# Designing a minibinder against Hcp

The target was Hcp, the type VI secretion system tube protein from Pseudomonas.

Target sequence: MPSPAYLKITGAKQKLISAGASTVDSVGNIYQSEFEDEILVQKIEHEINTPTDPQSGQPSGKRVHGPYKVTFTTNKSKPLLLTAICKSELLEEVVIKQFRATSAHPAEFYYKTTLENATIIKMRTSQTHAQEVDESFRQQEVELWFSYKKITESHEICGTEGSDDWEEGWTAV

Starting binder sequence: DEEYSDYELALIAFYLLNGMLPKKLEEDSDYADFYLASARRFKAENPEKARRKFRKVWKKIKRELSQ

Co-folded model of the target and the binder:
Amino acid sequence: MPSPAYLKITGAKQKLISAGASTVDSVGNIYQSEFEDEILVQKIEHEINTPTDPQSGQPSGKRVHGPYKVTFTTNKSKPLLLTAICKSELLEEVVIKQFRATSAHPAEFYYKTTLENATIIKMRTSQTHAQEVDESFRQQEVELWFSYKKITESHEICGTEGSDDWEEGWTAV
Amino acid sequence: DEEYSDYELALIAFYLLNGMLPKKLEEDSDYADFYLASARRFKAENPEKARRKFRKVWKKIKRELSQ
């Protein structure tokens, strides 16, 4: 991905879980010194859908949230994330910052996603077969799936924002 | 008093928060786990309200499934 994304995770018990995640001792190289306490994200997958009536094309129900999934390589934060999933630690805040290259800035911060009161619901560790000729698969990959109470997304340049506290139905009638 | 399996809790959460039963919610799926986590967070914060709300919603689910 030519535009990097960085992940910052704050746990209710362990606090800044992503601390030092992008340091030389953690990943073996310095990629972006200003993001030492954030995890470089390789892939993001997330879906929110609204059921529709196939005949009319109109909404037939409320929006349905699903897991927010991130993929990254093994780093210093992984043992703390293992503890977090095994202890069902509440993650008070999960922040994903996305960057883009422009004619004026090689790495402009332009988009932010914040998950509030999140929980890791799945962690998958994999490593591509070592005999493959593609060097890009030598590192161990980690996939995380988040559940959350509230999601907020903002375009940091244009100043637009959207959010949904989708769990508020628990406190309704 | 009443105990619900993890899948039953996922269904309770899905039904309450989305207003309908899922057409497809596979047991041991990422979506089932997503909704289960929601129910568990609510129960941890509001044990007595959770017990009452789970029971009420589960009765509605059973009625809808019996139709």

All structures and binding effects here were computed, not measured.

## Helix 2 and the target's strands

After D30H, the first trial, the predicted affinity for the target was lower. Binder D30 had formed a salt bridge with target K122 and a hydrogen bond with target W145. Histidine hydrogen-bonded to both, but the salt bridge was gone, which suggests that the negative charge mattered. The starting design remained the baseline, the best design so far.

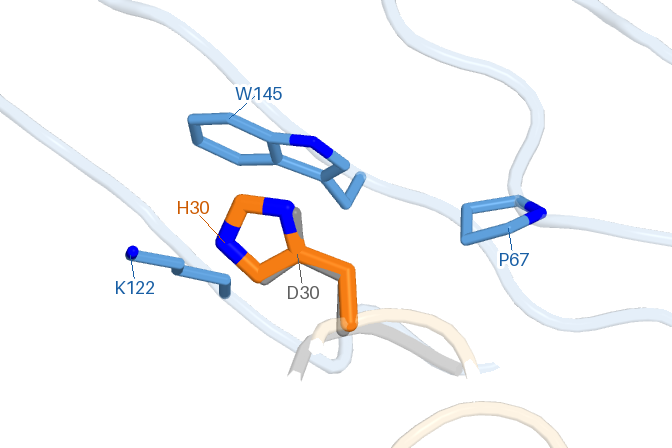
D30H, with the old side chain in gray, the new one in orange, and target P67, K122 and W145 in blue. These views use one predicted model apiece and draw its polar contacts as dashes; the description keeps to bonds found in a majority of the models.

For R41E, the computed binding was far weaker. Binder R41 had hydrogen-bonded to target T119, S147 and the Y148 backbone while pairing with target E167. With glutamate, the binder could not be placed reliably. Probably the shorter acid both missed those partners and repelled E167.

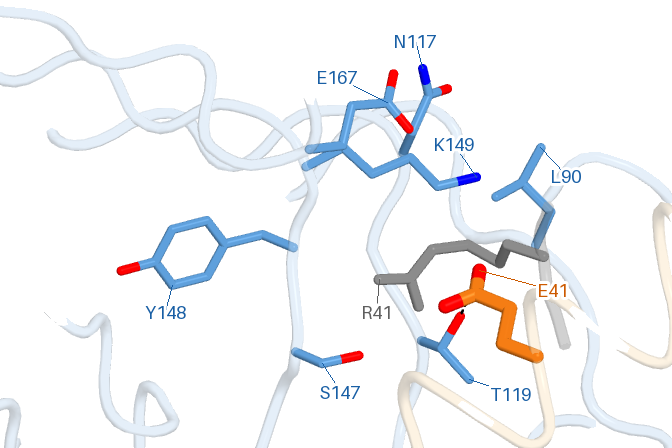
R41E beside target T119, S147, Y148 and E167.

## The loops around target K62 and W170

The F42L replacement seemed to do nothing much to predicted binding. Leucine lay against target W170, as phenylalanine had. Binder K49 and A50 gained contact with that tryptophan while binder A13 lost it. An aromatic ring was apparently dispensable here, but the baseline kept F42.

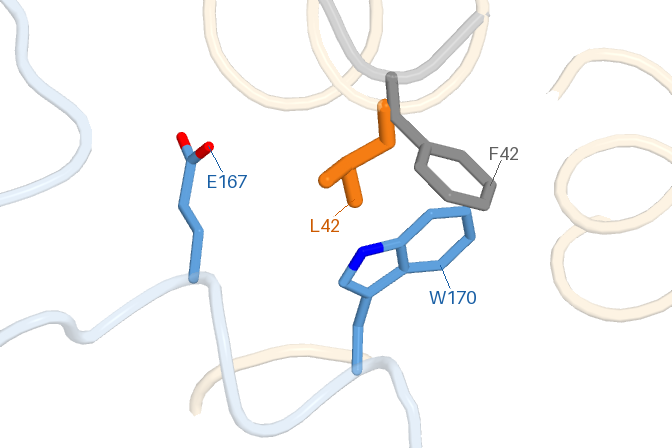
F42L beside target E167 and W170.

After L17N and M20Q together, the modelled affinity was higher. Binder N17 kept the backbone hydrogen bond to target K62 and the contact with target W166, and traded leucine's other packing for a hydrogen bond to target R63. Binder Q20 gave up methionine's contact with target P51 and bonded to the target S60 backbone. Amides may suit this polar stretch, although neither replacement can be credited alone. Both entered the baseline.

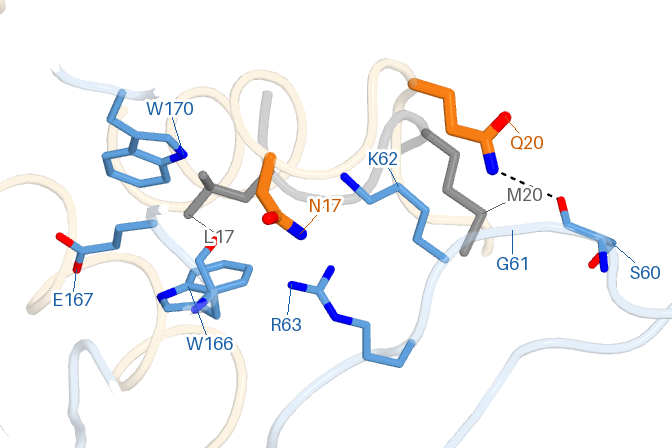
L17N and M20Q with target S60, K62, R63 and W166.

The calculation for F14D with K53W gave weaker binding. Binder F14 had covered target V64, whereas aspartate found no lasting partner. Binder W53 spread over target W170, T171 and A172 but lacked lysine's hydrogen bond to the A172 backbone. Uncovering the valine is a plausible cost, but the trial did not separate the replacements.

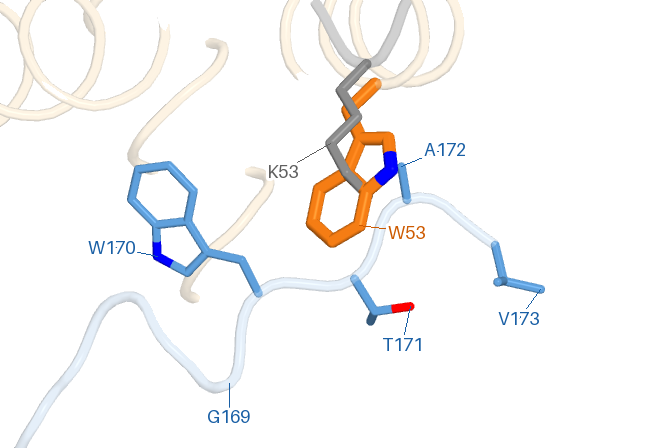
K53W beside target W170, T171 and A172.

Combining N17M and F34I seemed to hurt predicted binding badly. Binder F34 had nestled among target H65, G66, P67, S147, Y148 and W166, and binder N17 had bonded to target R63. No trustworthy arrangement emerged for the variant. Isoleucine may fill the ring's space poorly, and methionine cannot reproduce an amide's hydrogen bonding.

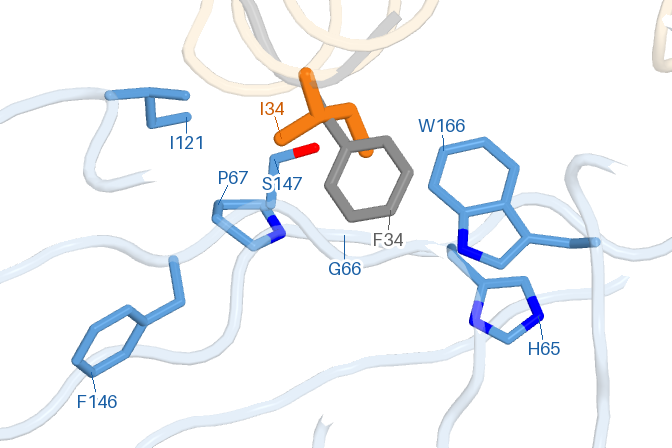
F34I among target H65, G66, P67, S147 and W166.

After K53L, the expected affinity was about the same, and lysine stayed. Leucine still rested on target W170 but made no hydrogen bond to the target A172 backbone, so that bond appeared to be worth little.

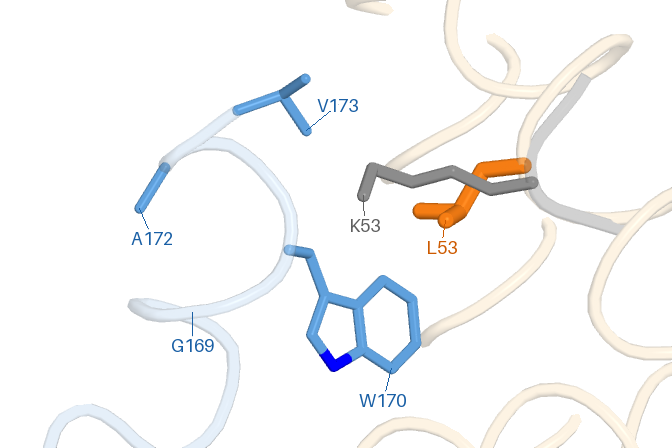
K53L beside target W170 and A172.

For F42M, the computed binding was far tighter. Binder F42 had touched target W170 and T171, whereas methionine lay against target E167 and W170. Binder N17 also switched its hydrogen bonds from target K62 and R63 to the backbone of target G169 and W170. A flexible, unbranched side chain may let this part of the target settle in a way that phenylalanine and, on the earlier baseline, leucine did not. F42M joined the baseline.

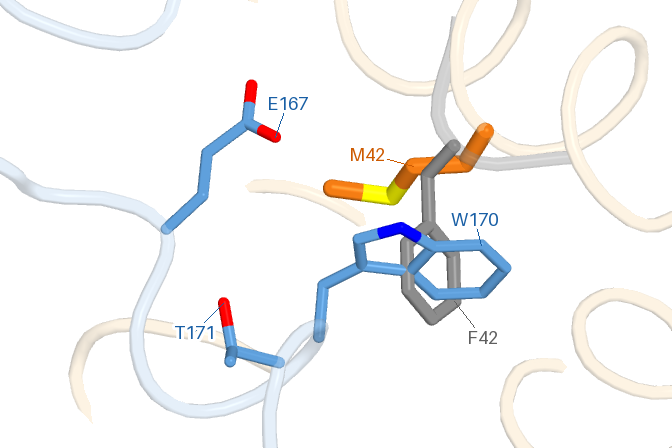
F42M beside target E167, W170 and T171.

The N17D and R41L pair seemed to hurt greatly in the prediction, and the binder shifted on the target. Binder D17 left the target G169 and W170 backbone for a salt bridge with target R63. Binder L41 only grazed the target, losing arginine's whole polar network. That fits the R41E result, though N17D may have contributed.

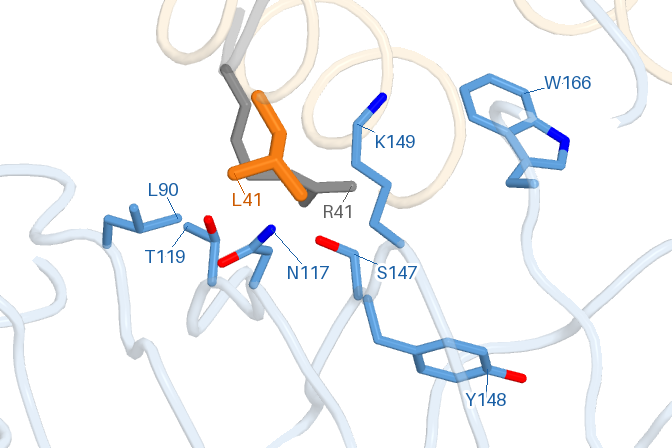
R41L near target L90, N117, T119, S147 and K149.

After L16I with A50M, the predicted affinity was much lower. Both binder positions still touched target W170, but I16 lost leucine's contact with target G169, and binder N17 lost its bonds to the target backbone. Branching near the main chain at 16, or extra bulk at 50, may have disturbed the fit around the tryptophan.

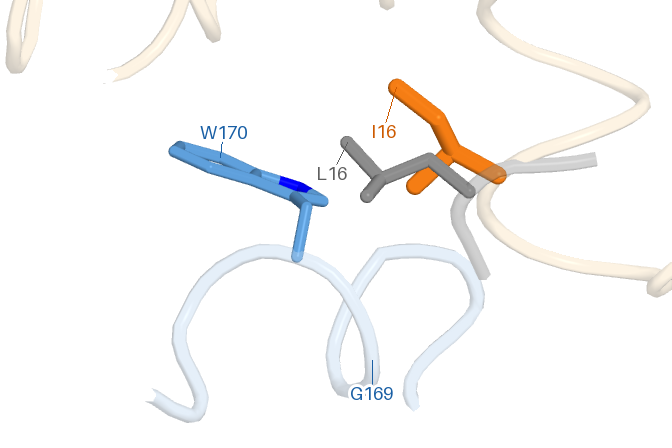
L16I beside target G169 and W170.

Binding computed for N17L with K53E was far weaker. Binder L17 still met target W166 and E167, but its side chain could not hydrogen-bond to the target G169 and W170 backbone. Binder E53 kept contact with target W170 and a bond to the A172 backbone, while losing the bond to target V173. Since position 53 had tolerated leucine, the missing amide looked the likelier cause.

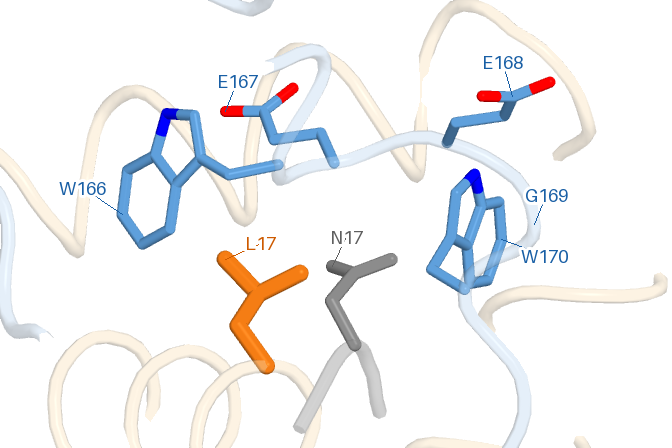
N17L beside target W166, E167, G169 and W170.

The N46Y replacement seemed to hurt modelled binding. In this binder loop, asparagine and tyrosine both touched target W170, so the direct contacts did not explain the result. Elsewhere, binder N17 lost its bond to target G169 and binder Q20 let go of target K62, hinting at an indirect effect.

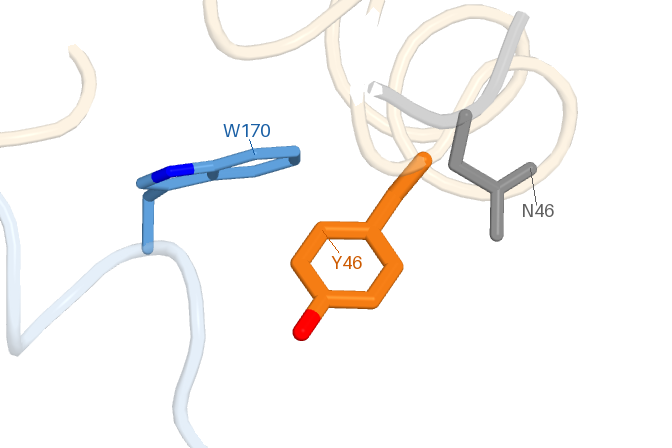
N46Y beside target W170.

## The strand surface and the target's tail

After L25R and A37Y, the expected affinity was much lower. Both original binder residues had only skimmed the target. Now R25 formed a salt bridge with target E47, and Y37 leaned on target T119 and I121. However, binder N18 lost its hold on target K62 and R63, and binder Q20 its packing against K62. The larger side chains may have gained local contacts at the expense of the overall fit.

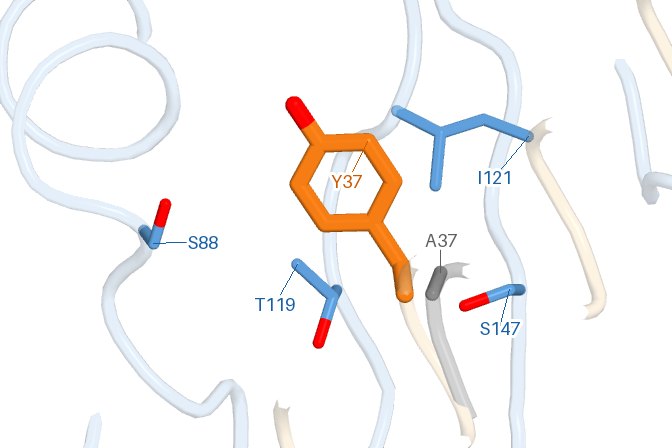
A37Y beside target T119, I121 and S147.

The calculation for K49Y gave weaker binding. Binder K49 had lain along target W170 and hydrogen-bonded to its backbone. Tyrosine touched target W170 and T171 without that bond, and binder N17 lost its own bond to W170. Added ring contact apparently did not make up for them.

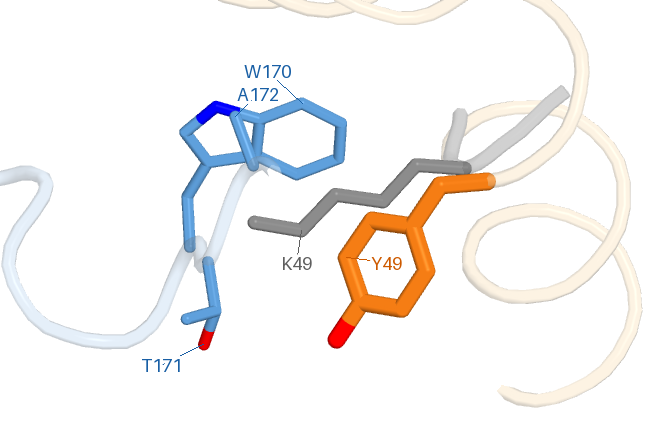
K49Y beside target W170, T171 and A172.

Pairing N17T with Y31I seemed to hurt predicted binding severely. Binder T17 stayed against target W166 and E167 but, perhaps being too short, missed the target G169 and W170 backbone. Binder Y31 had hydrogen-bonded to target E47 and covered target V64, H65 and G66, a surface that isoleucine hardly reached. Either loss could have mattered.

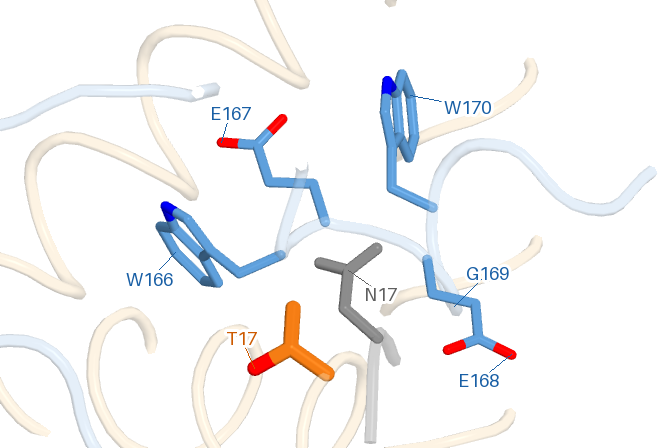
N17T beside target W166, E167, G169 and W170.

After N18D with Y31H, the modelled affinity was far lower. Binder D18 exchanged asparagine's hydrogen bond to target R63 for one to the target K62 backbone. Binder H31 lost the bond to target E47 and only brushed the nearby strand, while binder N17 lost its bonds to the target backbone. A smaller ring may lack tyrosine's reach, though its share of the loss was not isolated.

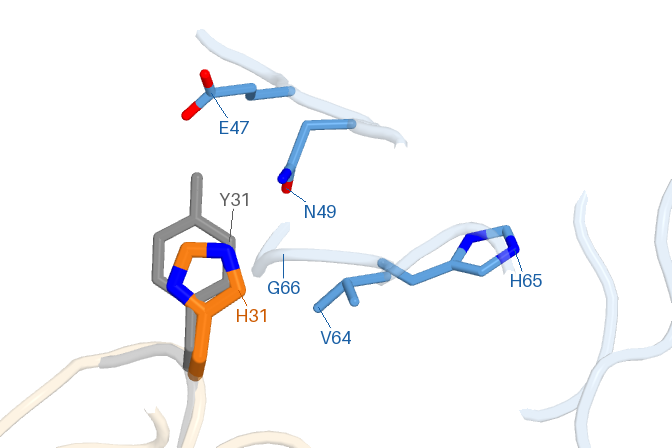
Y31H near target E47, V64, H65 and G66.

For K53E alone, the computed binding was essentially unaltered, and the baseline stood. Binder K53 had touched target W170 and bonded to the backbone of target A172 and V173, while glutamate kept no persistent contact. Those interactions therefore looked dispensable, which points to N17L as the main cause of the drop when the two were combined.

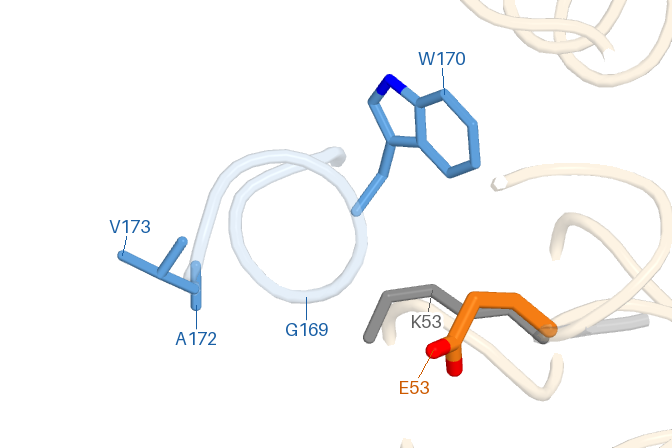
K53E near target W170, A172 and V173.

## The whole interface

The best design carried L17N, M20Q and F42M. It was predicted to bind far better than the start, with a confidently modelled interface.

Final binder sequence: DEEYSDYELALIAFYLNNGQLPKKLEEDSDYADFYLASARRMKAENPEKARRKFRKVWKKIKRELSQ

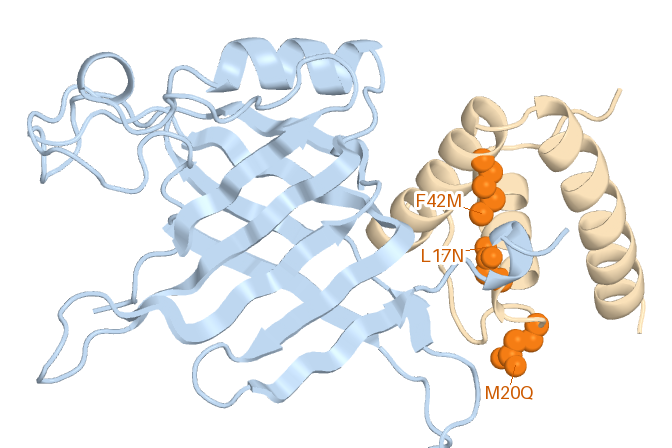
The final complex, with the target in pale blue, the binder in pale orange and the side chains that differ from the start as orange spheres.

The predictions favor a binder that lays helix 2 across the target's strands and surrounds target W170 without crowding it. On that helix, they favor an acid at 30 facing target K122, arginine at 41 linking target T119, S147, Y148 and E167, and flexible methionine at 42 against target E167 and W170. Binder Y31, F34 and Y35 supply aromatic packing around target H65, although the first two were replaced only alongside other residues and Y35 was never varied.

At binder 17, the predictions favor asparagine, whose amide reaches the target G169 and W170 backbone. Amides at binder 18 and 20 appear to suit target K62 and R63, though the evidence for all three positions comes from paired replacements. Binder 53 is comparatively tolerant.

They disfavor removing the charges at binder 30 or 41 and placing tyrosine at 46 or 49. More tentatively, they argue against shrinking the aromatics at binder 14, 31 and 34, putting isoleucine at 16, or adding bulk at 25, 37 and 50.